Scientist: Which surface does the binder cover on this SCP2 domain-containing protein from Actinomycetes?

The target is: MTSPIFFSPSWAEAVGKALEAGPDEATLAGKLPEYWDFCNLIRYTYRSSWALGVRDLPAELGGGERYLVVAWGDGHVTDCRIVDGSETADATYVLAADFRDWKALHEGYDALRTVMYRKLLLERGDLLEFFKAIYFFVESLALIAKVPTSFPANAEALAPT

The starting design, a 66-residue minibinder, is: MSKIEKLEKYTKFLFKIYEELADKVDRGEADEEDIKLYEKVFRIILDLNGIVMEEEIKELIRRARQ

Here is the predicted structure of the unmutated complex.
Amino acid sequence: MTSPIFFSPSWAEAVGKALEAGPDEATLAGKLPEYWDFCNLIRYTYRSSWALGVRDLPAELGGGERYLVVAWGDGHVTDCRIVDGSETADATYVLAADFRDWKALHEGYDALRTVMYRKLLLERGDLLEFFKAIYFFVESLALIAKVPTSFPANAEALAPT
Amino acid sequence: MSKIEKLEKYTKFLFKIYEELADKVDRGEADEEDIKLYEKVFRIILDLNGIVMEEEIKELIRRARQ
Repeated sequence: MTSPIFFSPSWAEAVGKALEAGPDEATLAGKLPEYWDFCNLIRYTYRSSWALGVRDLPAELGGGERYLVVAWGDGHVTDCRIVDGSETADATYVLAADFRDWKALHEGYDALRTVMYRKLLLERGDLLEFFKAIYFFVESLALIAKVPTSFPANAEALAPT
Repeated sequence: MSKIEKLEKYTKFLFKIYEELADKVDRGEADEEDIKLYEKVFRIILDLNGIVMEEEIKELIRRARQ
């Protein structure tokens, strides 16, 4: 198995590395430098954390719901791990999407439209403050979507390692 | 009222419009004109928040260099 299982601890590790690395050269070429300058201004002053939830996990992936916690400090990822819902109390923002919407995002559905159409919905946290940093969040979500990820048909038989 | 305070006030009002349209979209009741308005309102919210965030970051950086 070369790709981590969706929402497993090894997947969270890969996500943390992708977020720390930031956009690759192909992605950077897709926007004007001023756009990335603005995202970087946000990133390097960002001190909030996200709990990004998945609902309706297939039984093959453990069922129910689960959260990815991402914390930022001085432009660096300081925490990136899988937790259950009881451990999201300290997150600045809690957002959640159905499994099908996470899979669509991974398959190329646009990250900004995921937020626009409330596919990934802010369930806890100050909406106005969240949206001030929205381009940084959307680019982070796009990075997460590009992490090579395994969706095995029988995830329970493959139990996380 | 400062420029930033005005922008935040306008943004709060626009979020109310956005949420009403989003609910209509979620119920399958939005027509083509509703969708166009929805996407325009969302884009305006992003633009206003971008201005506010840029000014807040510039002030944060200025104070850190004192």

Colleague: Its two helices lie across a largely helical patch, where greasy and aromatic side chains mix with charged ones such as the target's R113, R118 and K132. Every structure and outcome here is a computer prediction, with nothing measured. Each candidate carries substitutions in the binder and is compared with the baseline, the best design so far.

Scientist: Would N49Q be expected to raise or lower binding?

Colleague: Raise it, most likely. In the second helix, asparagine rests against the target's F131 and K132. Glutamine keeps both and hydrogen-bonds to the backbone of target L128, probably thanks to its longer reach. It enters the baseline.

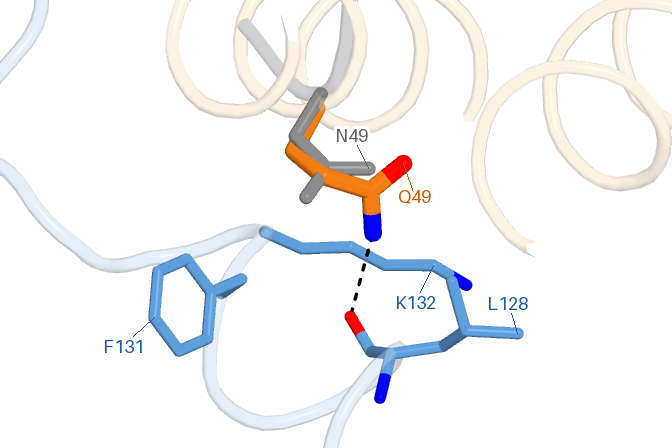
N49Q beside target L128, F131 and K132, with the old side chain gray, the new one orange and target residues blue. Throughout, dashed lines are the polar contacts of just the one model drawn; the text goes by what most predictions agree on, which may be fewer bonds.

Scientist: How does V25F/E39A/I57M affect the predicted favourability of binding?

Colleague: It drops sharply in the model, and no reliable bound arrangement emerges. Alanine cannot make E39's salt bridge to target R113 or hydrogen bond to Y117. That may matter, but the other substitutions also alter residues touching the target.

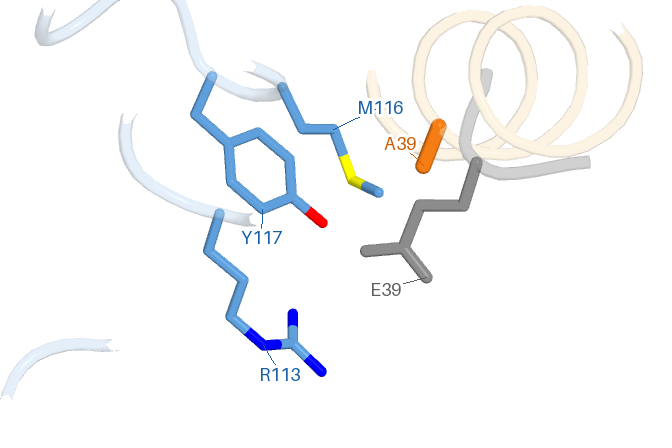
E39A with target R113, M116 and Y117.

Scientist: Does G50L compromise modelled binding?

Colleague: Yes, it is predicted to. Glycine only grazes the target's F38, while leucine meets its Y135. Binder M53 loses target F38 and binder E54 gains it, so the neighbouring packing may shift unfavourably.

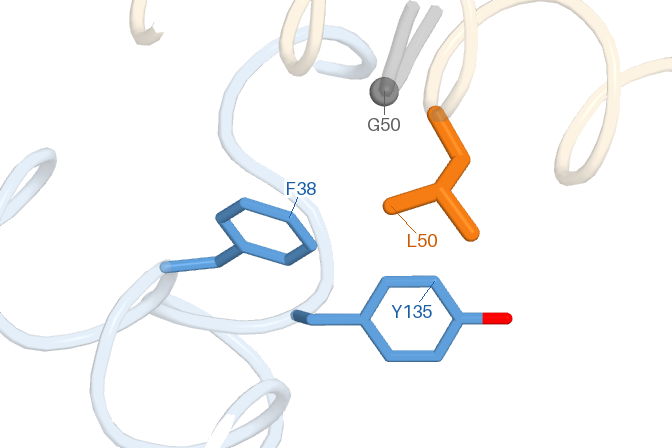
G50L with target F38 and Y135.

Scientist: Is D23Q/R43K/I57H predicted to bind more tightly?

Colleague: No, modelled binding is weaker. Neutral glutamine gives up the salt bridge to target R118, and binder V52 and M53 lose target K132. The lysine makes little contact and histidine still meets target L41. No single cause is isolated.

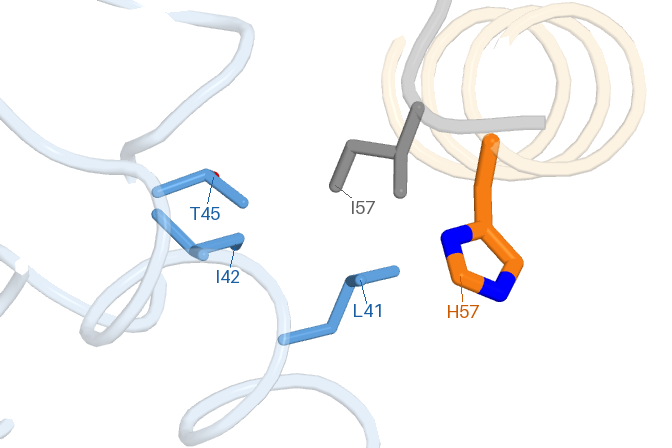
I57H with target L41, I42 and T45.

Scientist: Would M53E be expected to raise or lower binding?

Colleague: Lower it, most likely. Methionine lies against the target's F38, I42 and K132, and glutamate loses I42. A charge probably suits this greasy spot poorly, even with a lysine nearby.

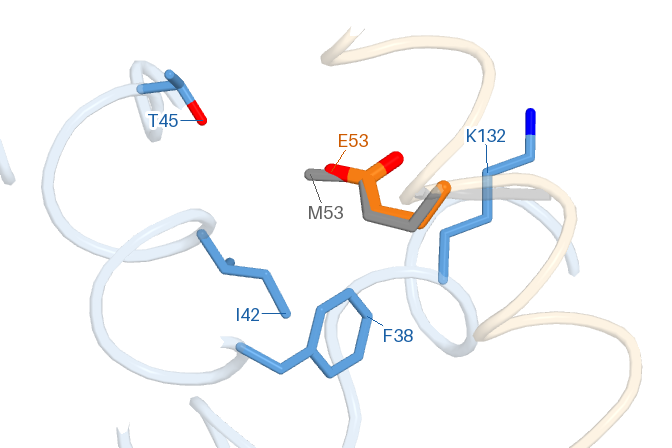
M53E with target F38, I42, T45 and K132.

Scientist: What does Y38F do to the computed favourability of binding?

Colleague: It goes up in the model, and the substitution is kept. The binder's ring stays against target M116 and Y117 but loses its hydrogen bond to the M116 backbone. Perhaps that bond does not repay the cost of taking the hydroxyl out of water.

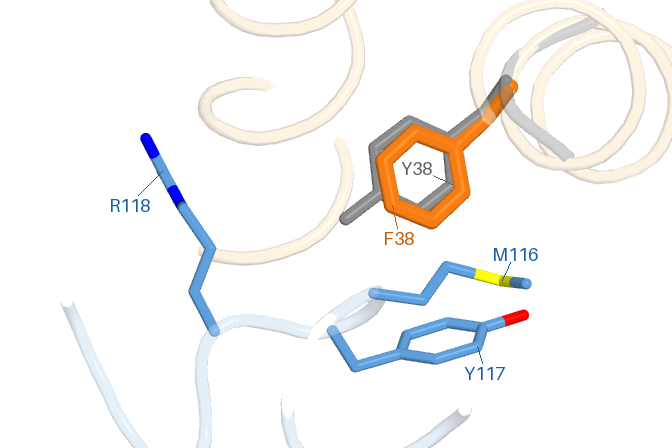
Y38F with target M116, Y117 and R118.

Scientist: Is V25I expected to compromise binding?

Colleague: No, it is predicted to match the baseline, which stays. Either branched side chain in the first helix covers target Y117, and a new contact between binder Y18 and target M116 brings no evident gain.

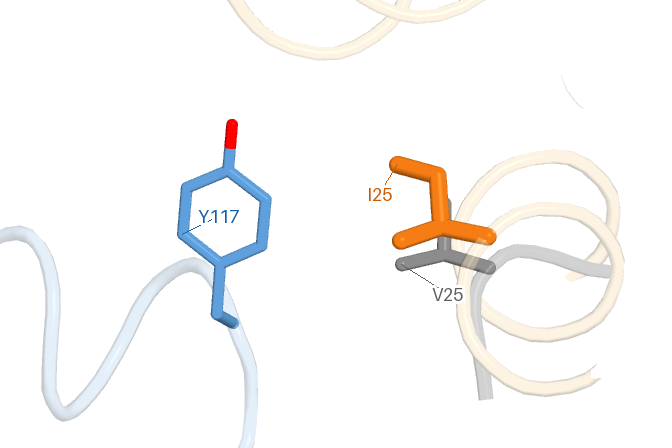
V25I with target Y117.

Scientist: Is Y18H/D23E/F38I/I57P predicted to be a tighter binder?

Colleague: No, computed binding is much weaker. Histidine and glutamate preserve the polar links to target M116 and R118. However, isoleucine loses the ring's contact with M116, and proline largely withdraws from target L41 and I42. Proline also tends to disrupt helices, so there are several suspects.

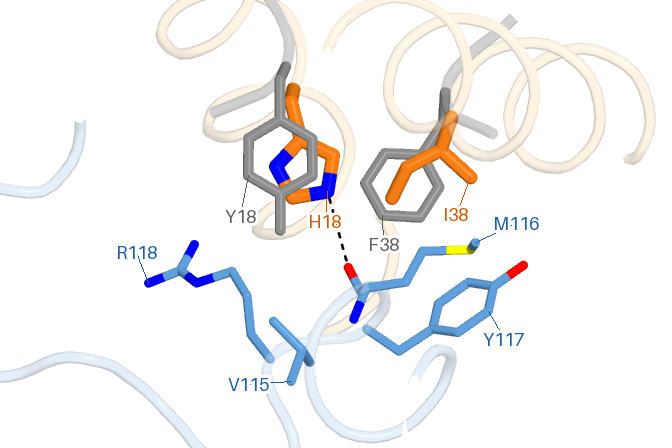
F38I and Y18H with target V115, M116, Y117 and R118.

Scientist: Is T11A/K36E/M53F/L60A expected to raise or lower binding?

Colleague: Raise it, by the prediction, and all four carry forward. Phenylalanine keeps methionine's partners and adds target L41, plausibly filling that greasy patch better. The alanines reduce contact with target L128 and T45, while binder position 36 has no lasting partner either way. Credit belongs to the set.

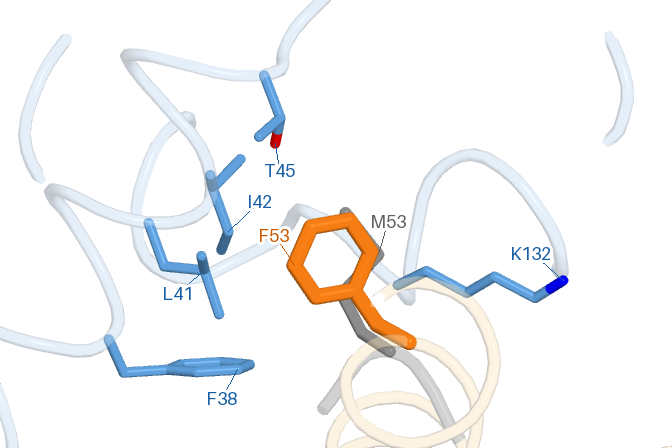
M53F with target F38, L41, I42, T45 and K132.

Scientist: How does E8R/F38Y/G50L/E54D affect favourability?

Colleague: It falls steeply in the model. Arginine replaces a salt bridge to target K132 with like charges, and aspartate loses the target's F38. The tyrosine and leucine have each already fared worse than the residues they replace, so penalties may accumulate.

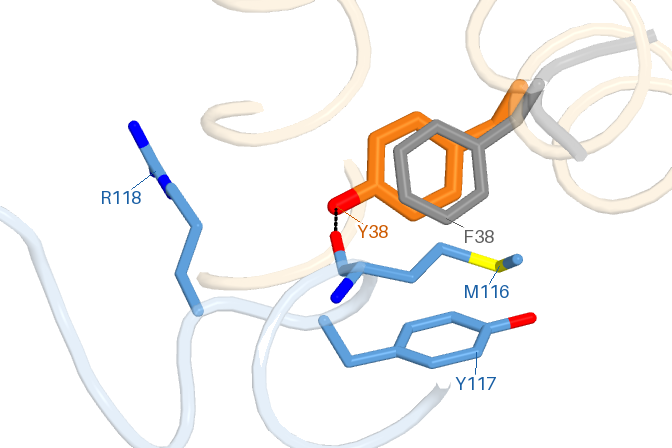
F38Y with target M116, Y117 and R118.

Scientist: Does A11G/E32D/F38I/Q49I compromise computed binding?

Colleague: Yes, severely, according to the prediction. Isoleucine at binder position 49 keeps its neighbours but cannot hydrogen-bond to target L128, and the other isoleucine again loses target M116. Glycine may loosen the first helix, while position 32 stays out of contact. Their shares cannot be separated.

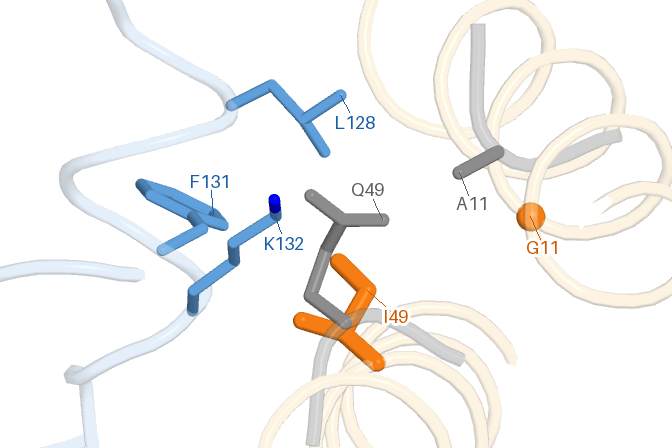
Q49I and A11G with target L128, F131 and K132.

Scientist: Is I35F predicted to bind more tightly?

Colleague: No, it is expected to bind more weakly. Isoleucine only brushes target Y117, whereas phenylalanine settles against it. The contacts do not explain the decline.

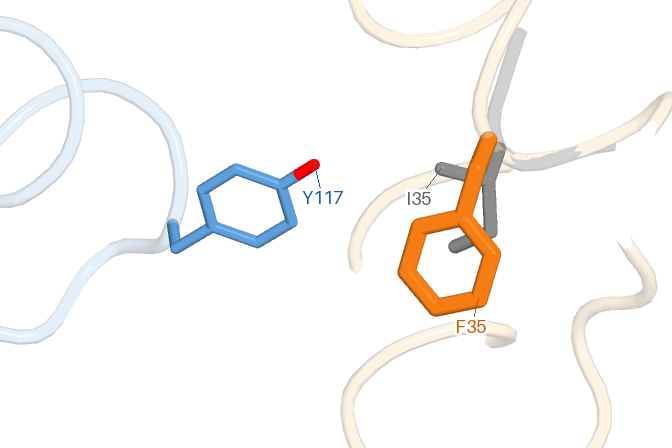
I35F with target Y117.

Scientist: Would Y18D/F42D/E56D be expected to raise or lower binding?

Colleague: Lower it greatly, most likely, as no dependable complex is predicted. Binder F42 nestles among target L112, M116 and F131, where a charge is probably costly. The other aspartates may be too short to reach the target's M116 backbone and K132.

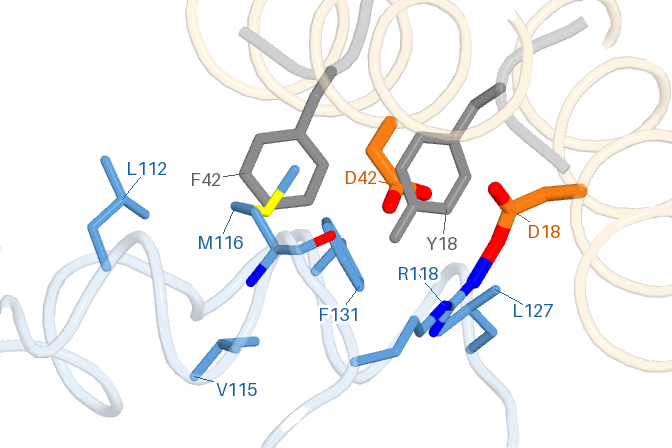
F42D and Y18D with target L112, V115, M116, R118, L127 and F131.

Scientist: How does favourability respond to D34E?

Colleague: It is essentially unaffected in the model, so the baseline stands. Neither acid keeps hold of the target, and the charge is unchanged.

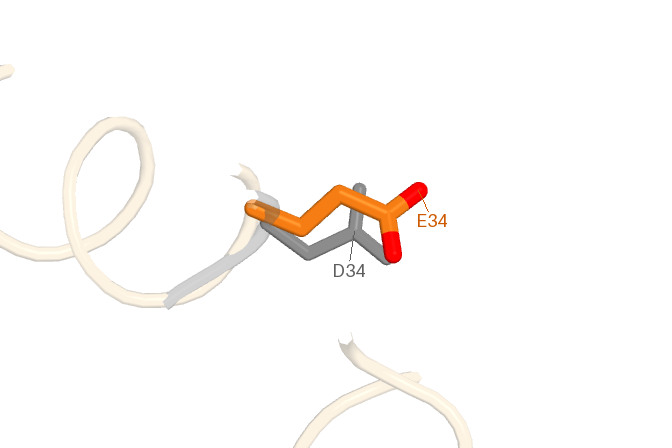
D34E, with no target residue close enough to draw.

Scientist: Does F15L/G50R/E54N compromise modelled binding?

Colleague: No, it is a predicted improvement and becomes the baseline. Leucine retains target L127 and L128 but releases F131. Arginine lies against the target's F38, which glycine scarcely reached, and asparagine keeps glutamate's contact with that ring. Arginine can interact well with aromatic rings, though its own contribution is not isolated.

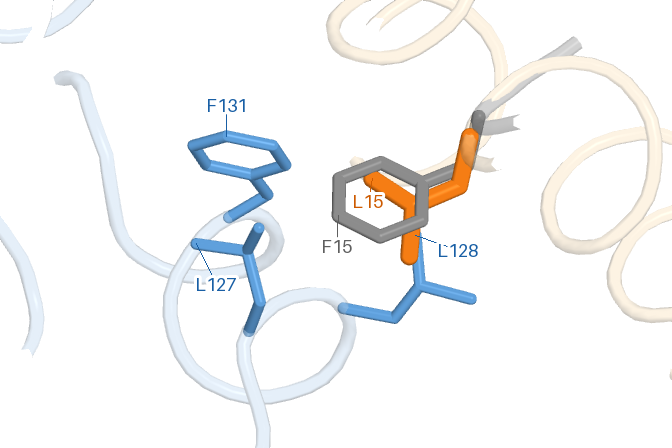
F15L with target L127, L128 and F131.

Scientist: Is computed binding tighter with L46M?

Colleague: No, predicted binding is essentially unchanged, and leucine stays. Methionine keeps target F131, I134 and Y135 and adds L112. Either hydrophobic side chain seems adequate here.

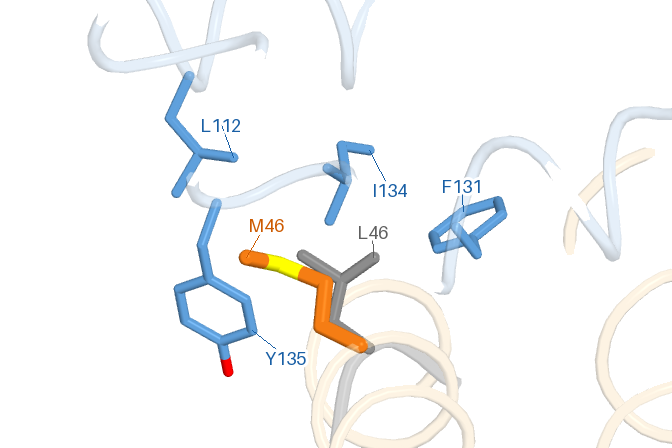
L46M with target L112, F131, I134 and Y135.

Scientist: Is E19R predicted to raise or lower binding?

Colleague: Neither, most likely, so it is not adopted. Both side chains only skim target R118 and L127, which may be why reversing the charge matters little.

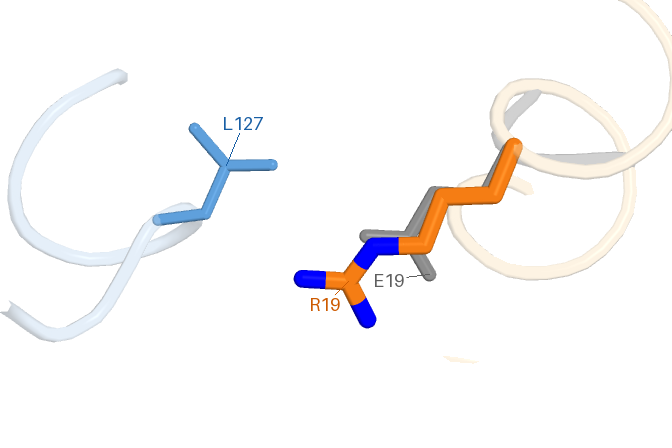
E19R with target L127.

Scientist: What does E8R alone do to favourability?

Colleague: The computed result is about the same, and glutamate remains. Arginine has no stable contact, giving up both the salt bridge to target K132 and the proximity to negative E129. Attraction and repulsion may have roughly cancelled.

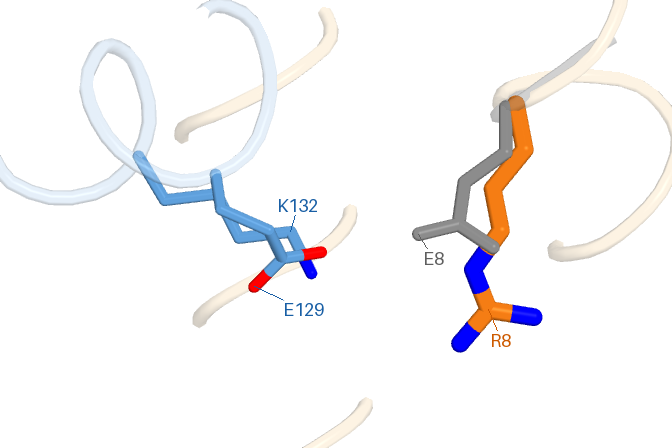
E8R with target E129 and K132.

Scientist: Is K12L expected to compromise binding?

Colleague: No, it matches the baseline in the prediction and is not kept. Both residues rest on target L128, lysine presumably through its hydrocarbon stem.

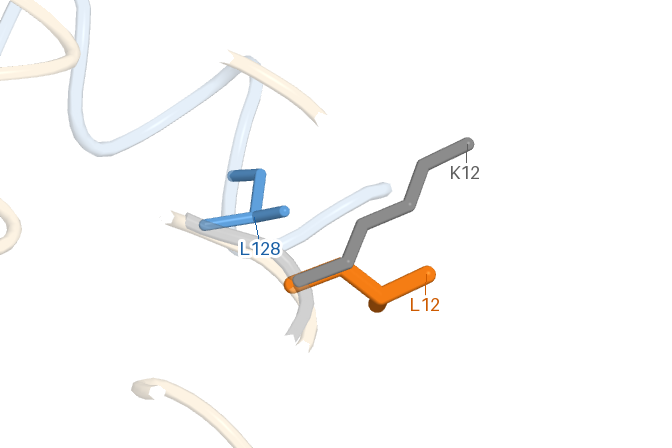
K12L with target L128.

Scientist: Which design comes out best overall?

Colleague: The one carrying T11A/F15L/K36E/Y38F/N49Q/G50R/M53F/E54N/L60A. It is predicted to bind far better than the start, with a confidently modelled interface.

Its sequence is: MSKIEKLEKYAKFLLKIYEELADKVDRGEADEEDIELFEKVFRIILDLQRIVFNEEIKEAIRRARQ

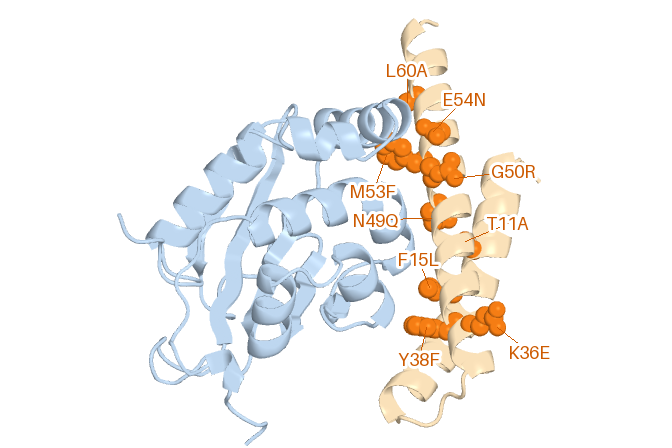
The final complex, with the target pale blue, the binder pale orange and side chains that differ from the start as orange spheres.

Scientist: So what does this target want from a binder?

Colleague: The predictions favor hydrophobic side chains along the second helix: binder F38 against target M116 and Y117, F42 among target L112, M116 and F131, and leucine or methionine at 46 beside target I134 and Y135. Binder position 53 suits a large nonpolar residue facing target F38, L41 and I42, and position 49 a glutamine that reaches the target's L128 backbone.

Around that core, the best design pairs binder E39 with target R113, and binder D23 and D26 with target R118, though none is tested alone. Its L15, R50 and N54 are supported only as a group. Binder positions 8, 12, 19, 25 and 34 tolerate the single substitutions tried.

The predictions disfavor glutamate at binder position 53, leucine at 50, phenylalanine at 35 and tyrosine in place of phenylalanine at 38. Combinations that put a charge at 42, isoleucine at 38 or proline at 57 also fare badly. An added contact or hydrogen bond does not by itself mean better predicted binding.